Mutating a nanobody against a PadR family transcriptional regulator

The nanobody covered a mostly helical surface of a PadR family transcriptional regulator from Bacillota, where hydrophobic side chains lay among charged and polar ones. All structures and binding outcomes here were computed, and none was measured.

Target sequence: MPKKSIYFKFDMLILSLLKQRDCCGYEITNSIKELSDGVIDIKEGSLYPSLYKMVDKGYISSKDEYVNRKLRVYYHIEDAGKEYLEQLIKEYLL

Starting nanobody: DVQLVESGGGLVQAGGSLRLSCAASGFTFSYYIMYWGRQAPGKGREWVSGIDPFGDITAYASSVKGRFTISRDNAKNTLYLQMNNLKPEDTALYYCARVNLLGPSLGDLVYWGQGTQVTVSS

Residues are numbered sequentially along each chain, not by an antibody scheme. In the starting model, CDR1 lay against target Gln20, Leu35 and Tyr92, CDR2 against the helices bearing Lys19 and Ile89, and CDR3 against residues including Lys9, Leu13, Asp37 and Tyr92. Each round mutated the best nanobody so far, called the parent sequence.

In round 1, Leu102Asp weakened the predicted association relative to the parent sequence. In CDR3, Leu102 had rested against target Phe10, Leu13, Ile32 and Ile40, whereas aspartate met only Ser36. A carboxylate was probably a poor match for this hydrophobic patch, and leucine stayed.

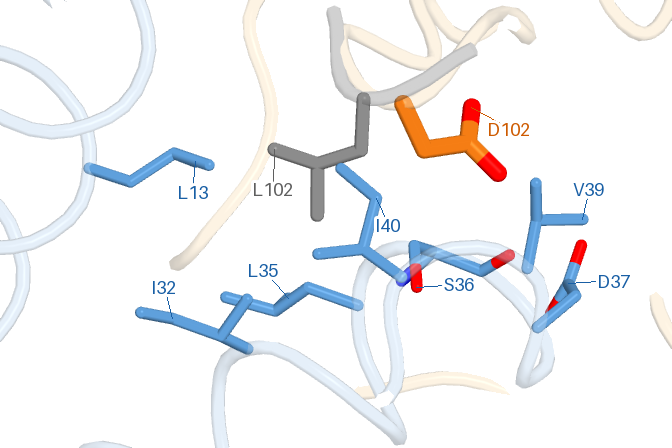
Leu102Asp near target Leu13, Ile32, Ser36 and Ile40, with the old side chain gray, the new one orange and target residues blue. Only one of the repeated predictions is pictured each time, with dashes for its possible hydrogen bonds; the text counts only contacts that most of the models share.

Round 2 examined Tyr32Asn/Ile57Leu/Leu102Pro, and the result was a large loss in predicted binding. The original residues had touched target Leu35, the Ile89 helix and the Leu13 patch, respectively. The variant could not be placed reliably and was dropped. With every CDR altered, no single mutation could be blamed.

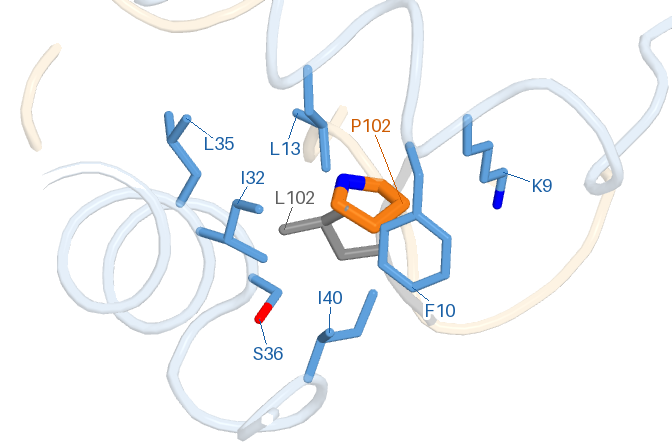
Leu102Pro near target Phe10, Leu13, Ile32 and Ile40.

On the round 3 prediction, Phe54Trp/Leu101Ile would make binding stronger. In CDR2, Trp54 kept the contacts with target Ser16, Lys19 and Gln20 and also reached Leu85. In CDR3, Ile101 retained target Met12 and Tyr92 and added Lys9 and Leu13. Neighboring Leu102 exchanged target Phe10 and Leu13 for Val39 and a backbone hydrogen bond to Lys9. Fuller packing at either mutated site could explain the gain, and both mutations entered the parent sequence.

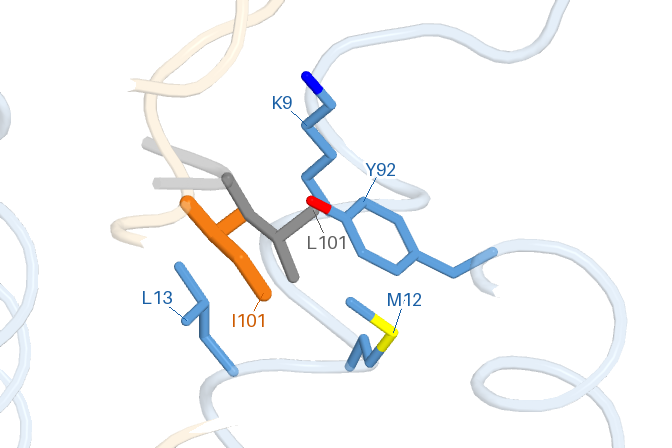
Leu101Ile among target Lys9, Met12, Leu13 and Tyr92.

Round 4 tested Tyr31Met/Trp54Glu/Ile57His. Modelled binding was greatly diminished, and no dependable pose emerged. Tyr31 had lain against target Gln20 and Leu35, Trp54 against the Lys19 helix and Leu85, and Ile57 along the Ile89 helix. The set, which probably gave up too much aromatic and nonpolar surface, was discarded.

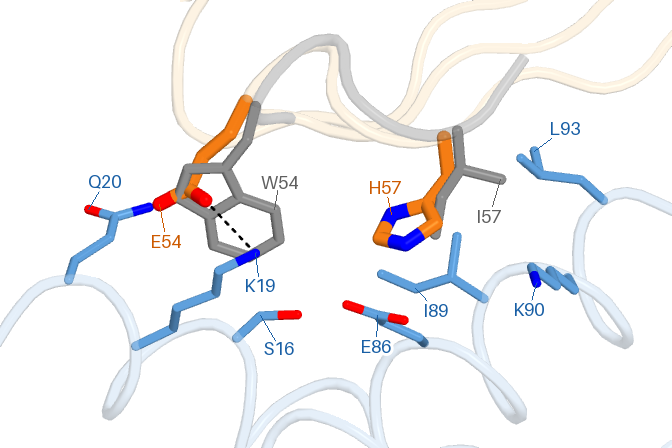
Ile57His and Trp54Glu near target Lys19, Gln20, Ile89 and Leu93.

In round 5, Leu102Asp, now made in the updated parent sequence, was predicted to make the binder stick less tightly. Aspartate still touched target Val39, but the Ser36 contact and the backbone hydrogen bond to Lys9 disappeared. Losses in both backgrounds suggested that this site disfavored negative charge, and leucine stayed.

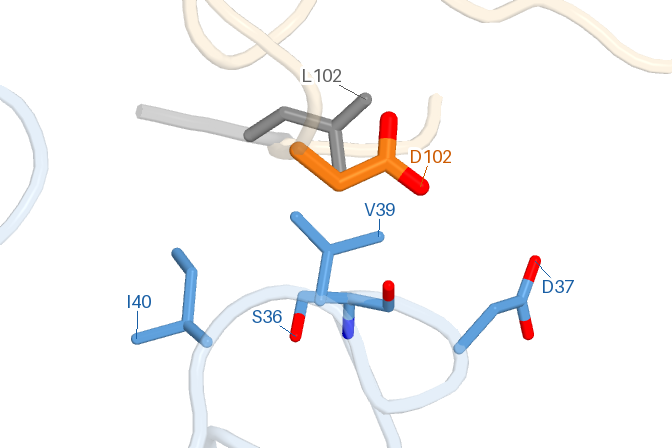
Leu102Asp beside target Ser36, Asp37, Val39 and Ile40.

In round 6, Ile51Tyr/Pro104Trp/Asp108Met greatly weakened the computed association relative to the parent sequence. Ile51 in CDR2 had only grazed target Leu93. In CDR3, Pro104 had touched target Ile6, and Asp108 had formed a salt bridge to Lys9 and a hydrogen bond to Tyr92. Added bulk may have disturbed the loops, but the new pose was too uncertain to tell. None was kept.

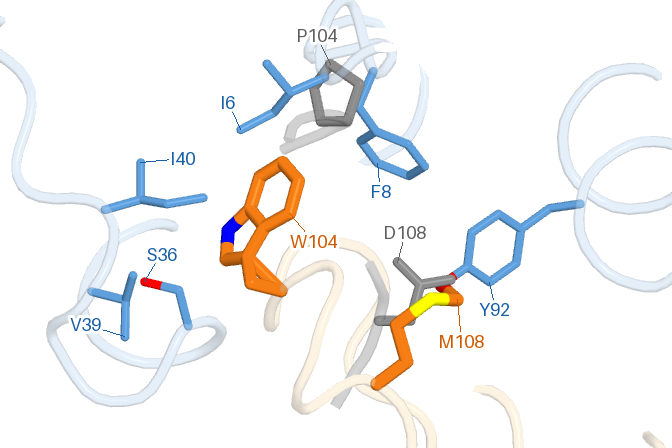
Pro104Trp and Asp108Met near target Ile6, Val39 and Tyr92, with the old binder laid onto the new pose.

Round 7 examined Tyr32Phe/Val99Ile/Leu102Ile, giving a loss in predicted binding. Phe32 and Ile99 preserved the contacts with target Leu35 and Tyr92, respectively, while Ile102 moved to Leu13 and Ile40. The pose shifted, separating binder Ile101 from target Lys9 and Tyr92 and breaking the salt bridge from binder Asp108. Even conservative changes apparently combined to unseat CDR3, and they were dropped.

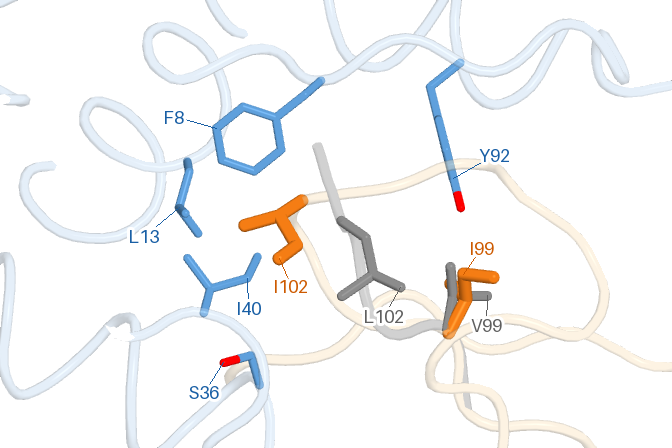
Leu102Ile and Val99Ile near target Leu13, Ile40 and Tyr92, with the old binder laid onto the new pose.

On the round 8 prediction, Tyr31Glu would make binding weaker. This CDR1 position gained a salt bridge to target Arg21 but gave up its packing against Gln20 and Leu35. Elsewhere, binder Trp47 met target Met1, and binder Leu102 lost its hydrogen bond to Lys9. The charge pair seemingly could not replace the ring, so tyrosine stayed.

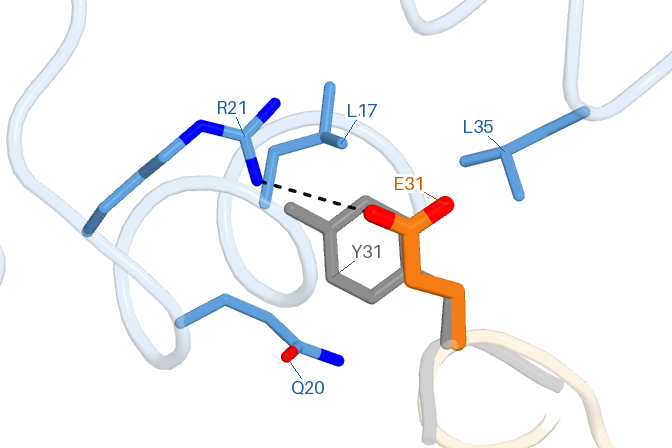
Tyr31Glu among target Leu17, Gln20, Arg21 and Leu35.

Round 9 tested Tyr31Thr. Predicted binding was sharply diminished, with no trustworthy pose, and the mutation was rejected. Threonine was probably too short to span target Gln20 and Leu35 as tyrosine had. Together with the glutamate result, this pointed to a need for the broad aromatic side chain.

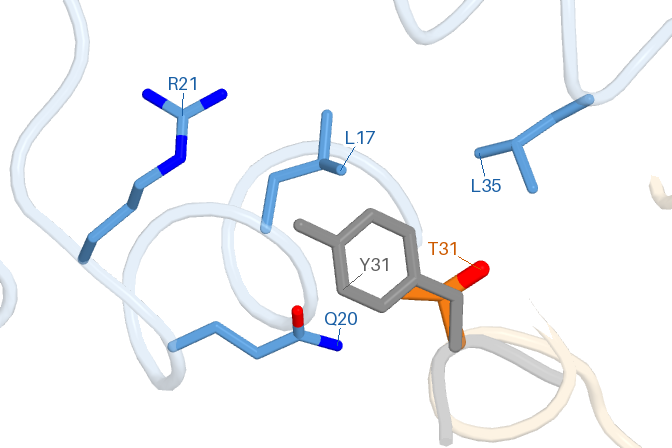
Tyr31Thr among target Leu17, Gln20, Arg21 and Leu35.

In round 10, Arg98His/Gly103Tyr/Pro104Leu was predicted to make the binder stick far less tightly. These CDR3 residues had supplied a salt bridge to target Asp37, glancing contact with Lys9 and Ile40, and packing against Ile6, respectively. Replacing glycine and proline may have reshaped the loop, and histidine would mostly lack arginine's charge. No reliable pose was available to separate these causes, and the set was dropped.

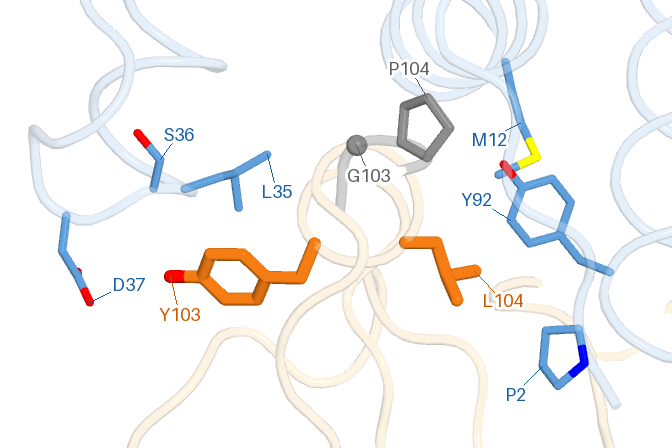
Pro104Leu and Gly103Tyr near target Met12, Asp37 and Tyr92, with the old binder laid onto the new pose.

In round 11, Ser30His/Asp56Glu/Ser105Gly strengthened the predicted association relative to the parent sequence. In CDR2, Asp56 had scarcely reached target Lys19, whereas the longer glutamate formed a salt bridge. His30 kept the backbone hydrogen bond to target Gln20, and position 105 had no lasting contact before or after. Hydrogen bonds also appeared from binder Tyr31 to target Arg21 and from binder Asn100 to the Leu35 backbone. The salt bridge was a plausible contributor, though never isolated, and all three mutations were carried forward.

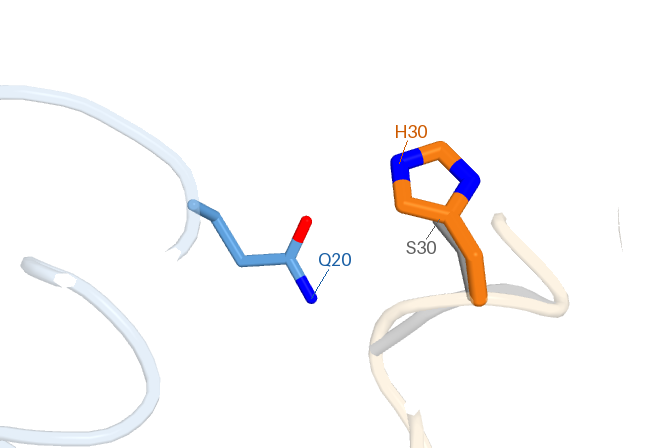
Ser30His beside target Gln20.

Round 12 examined Tyr32Val/Val99Phe, and the result was a large loss in computed binding. Val32 retained little of tyrosine's contact with target Leu35. Phe99 engaged target Tyr92 more fully than valine had, but binder Ile101 lost Met12 and Tyr92, and binder Asn100 lost its bond to Leu35. The new ring may have crowded Ile101. Despite fresh contacts elsewhere, the pair was discarded.

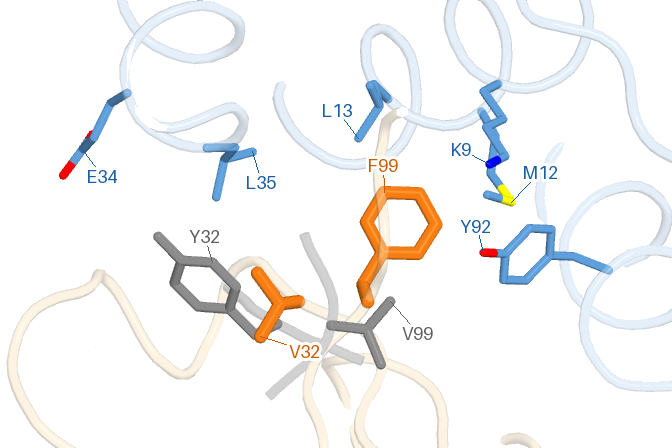
Val99Phe and Tyr32Val near target Met12, Leu35 and Tyr92.

On the round 13 prediction, Thr58Ala would leave binding about the same. This CDR2 threonine had no persistent target contact, and alanine merely brushed Leu94, consistent with a peripheral site. Binder Ala59 gained contact with target Leu94, while binder Tyr111 lost a hydrogen bond to Asp37. The parent sequence was unchanged.

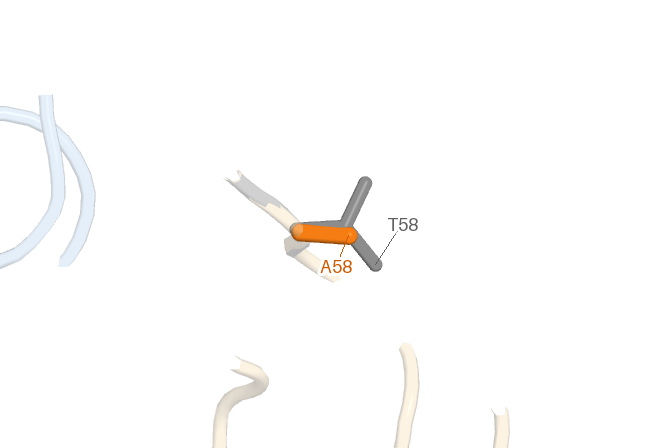
Thr58Ala, with no target residue close enough to be drawn.

Round 14 tested Ile33Val. Modelled binding was diminished. In CDR1, Ile33 had rested on target Tyr92, but valine met Leu93 and the pose shifted. Binder Ile57 and Ala59 left target Ile89 and Leu93, respectively, for Leu94, and binder Ile101 lost Met12. Isoleucine's extra carbon probably helped hold the interface in register, and it was retained.

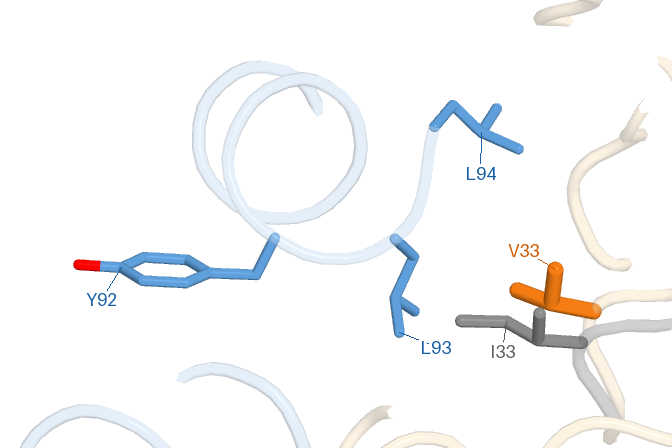
Ile33Val beside target Tyr92, Leu93 and Leu94.

In round 15, Pro53Asp was predicted to make the binder stick much less tightly. Both residues made only light contact near target Gln20. However, binder His30 and Tyr31 lost their hydrogen bonds to target Gln20 and Arg21, and binder Trp54 lost Ser16. New polar contacts in CDR3 did not compensate. Proline, which stayed, may have shaped CDR2 and positioned its neighbors.

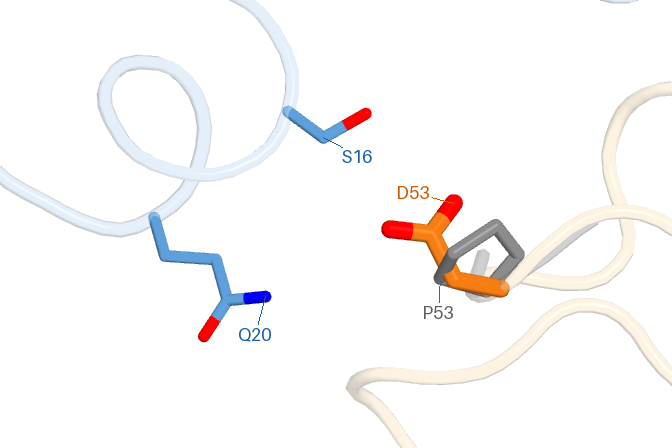
Pro53Asp beside target Ser16 and Gln20.

Round 16 examined Asn100Ser, and predicted binding was roughly at parity with the parent sequence. In CDR3, asparagine had touched target Leu35 and Ser36 and hydrogen-bonded to the Leu35 backbone. Serine bonded to target Asp37 instead, which also gained a salt bridge from binder Arg98. One polar arrangement apparently replaced another, and the mutation was not adopted.

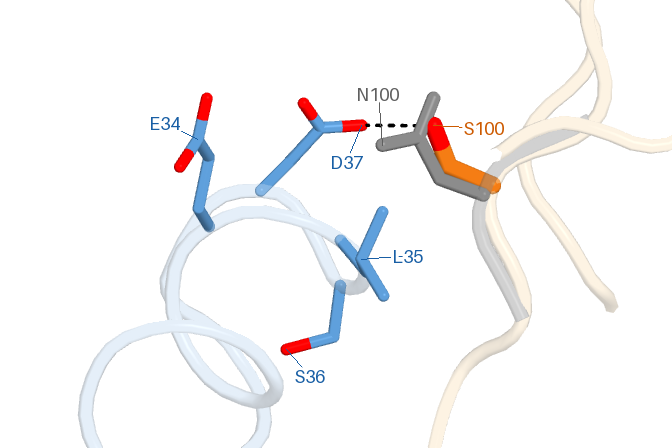
Asn100Ser beside target Leu35, Ser36 and Asp37.

On the round 17 prediction, Tyr35Val/Gly50Trp would make binding much weaker. Binder Tyr35 in CDR1 had lightly touched target Tyr92 and Leu93, and Gly50 in CDR2 had grazed Leu93. Such faint contacts did not explain the loss, and the variant had no credible pose. Tryptophan may have lacked room, but neither mutation was tested alone, and neither was kept.

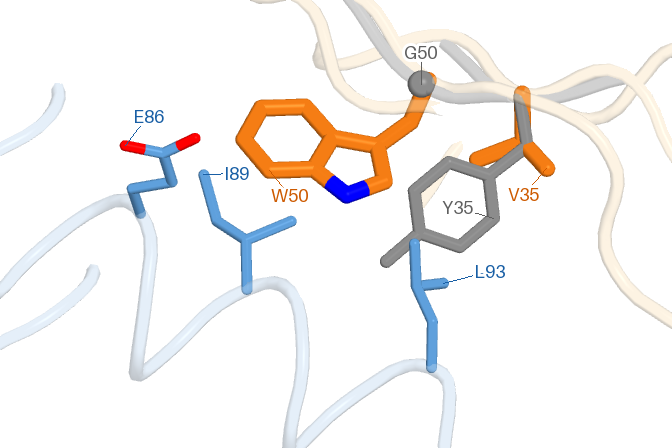
Gly50Trp and Tyr35Val near target Glu86, Ile89 and Leu93, with the old binder laid onto the new pose.

Round 18 tested Asp108Pro. Predicted binding was enhanced, although proline gave up the salt bridge to target Lys9 and the hydrogen bond to Tyr92 and only skimmed both residues. Elsewhere in CDR3, Arg98 gained a salt bridge and Asn100 a hydrogen bond to target Asp37, and the Ile101 backbone bonded to Lys9. Binder Leu102 left target Ser36 and Val39. Proline may have constrained the loop in a shape that served these neighbors, and it was kept.

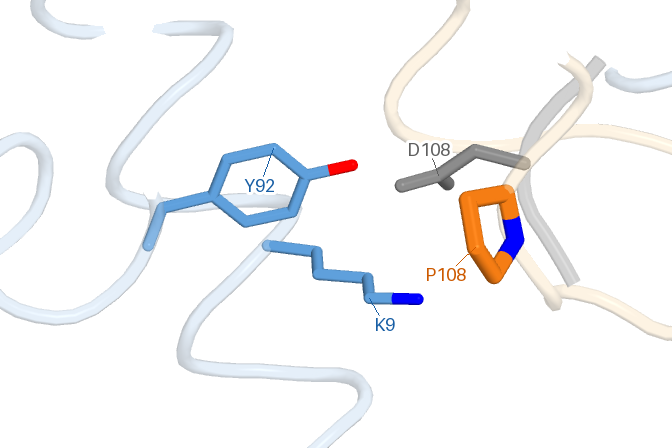
Asp108Pro beside target Lys9 and Tyr92.

The best design overall was Ser30His/Phe54Trp/Asp56Glu/Leu101Ile/Ser105Gly/Asp108Pro. It had a confidently modelled interface and far better predicted binding than the starting nanobody.

Final nanobody: DVQLVESGGGLVQAGGSLRLSCAASGFTFHYYIMYWGRQAPGKGREWVSGIDPWGEITAYASSVKGRFTISRDNAKNTLYLQMNNLKPEDTALYYCARVNILGPGLGPLVYWGQGTQVTVSS

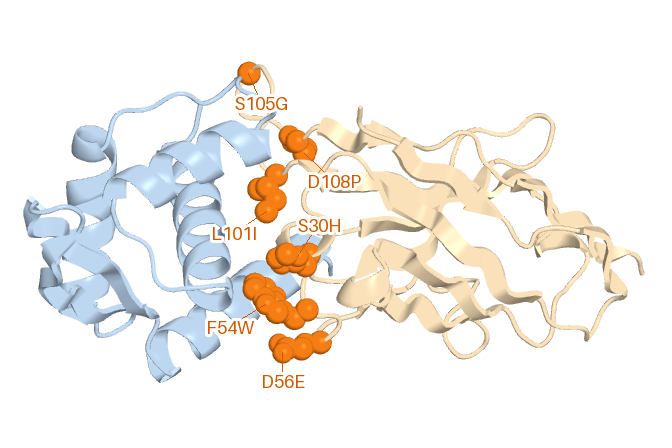
The whole final complex, with the target pale blue, the binder pale orange and the side chains that differ from the start as orange spheres.

The predictions favored a binder built around hydrophobic packing: Tyr31 across target Gln20 and Leu35, Ile33 on Tyr92, and Leu102 by Phe10 and Leu13. They also favored, as a pair, a large aromatic at 54 reaching target Leu85 and isoleucine at 101 between Met12 and Tyr92. Binder Tyr32, Ile57 and Val99 added packing but were changed only in groups. Around these, the favored design matched charges, with binder Glu56 facing target Lys19 and binder Arg98 facing Asp37, and had prolines at 53 and 108, probably for loop shape. Positions 58 and 100 each tolerated a smaller residue. The predictions argued against aspartate at 53 or 102, smaller nonaromatic residues at 31, shortening Ile33, and combinations that put bulky rings at 50, 99, 103 or 104.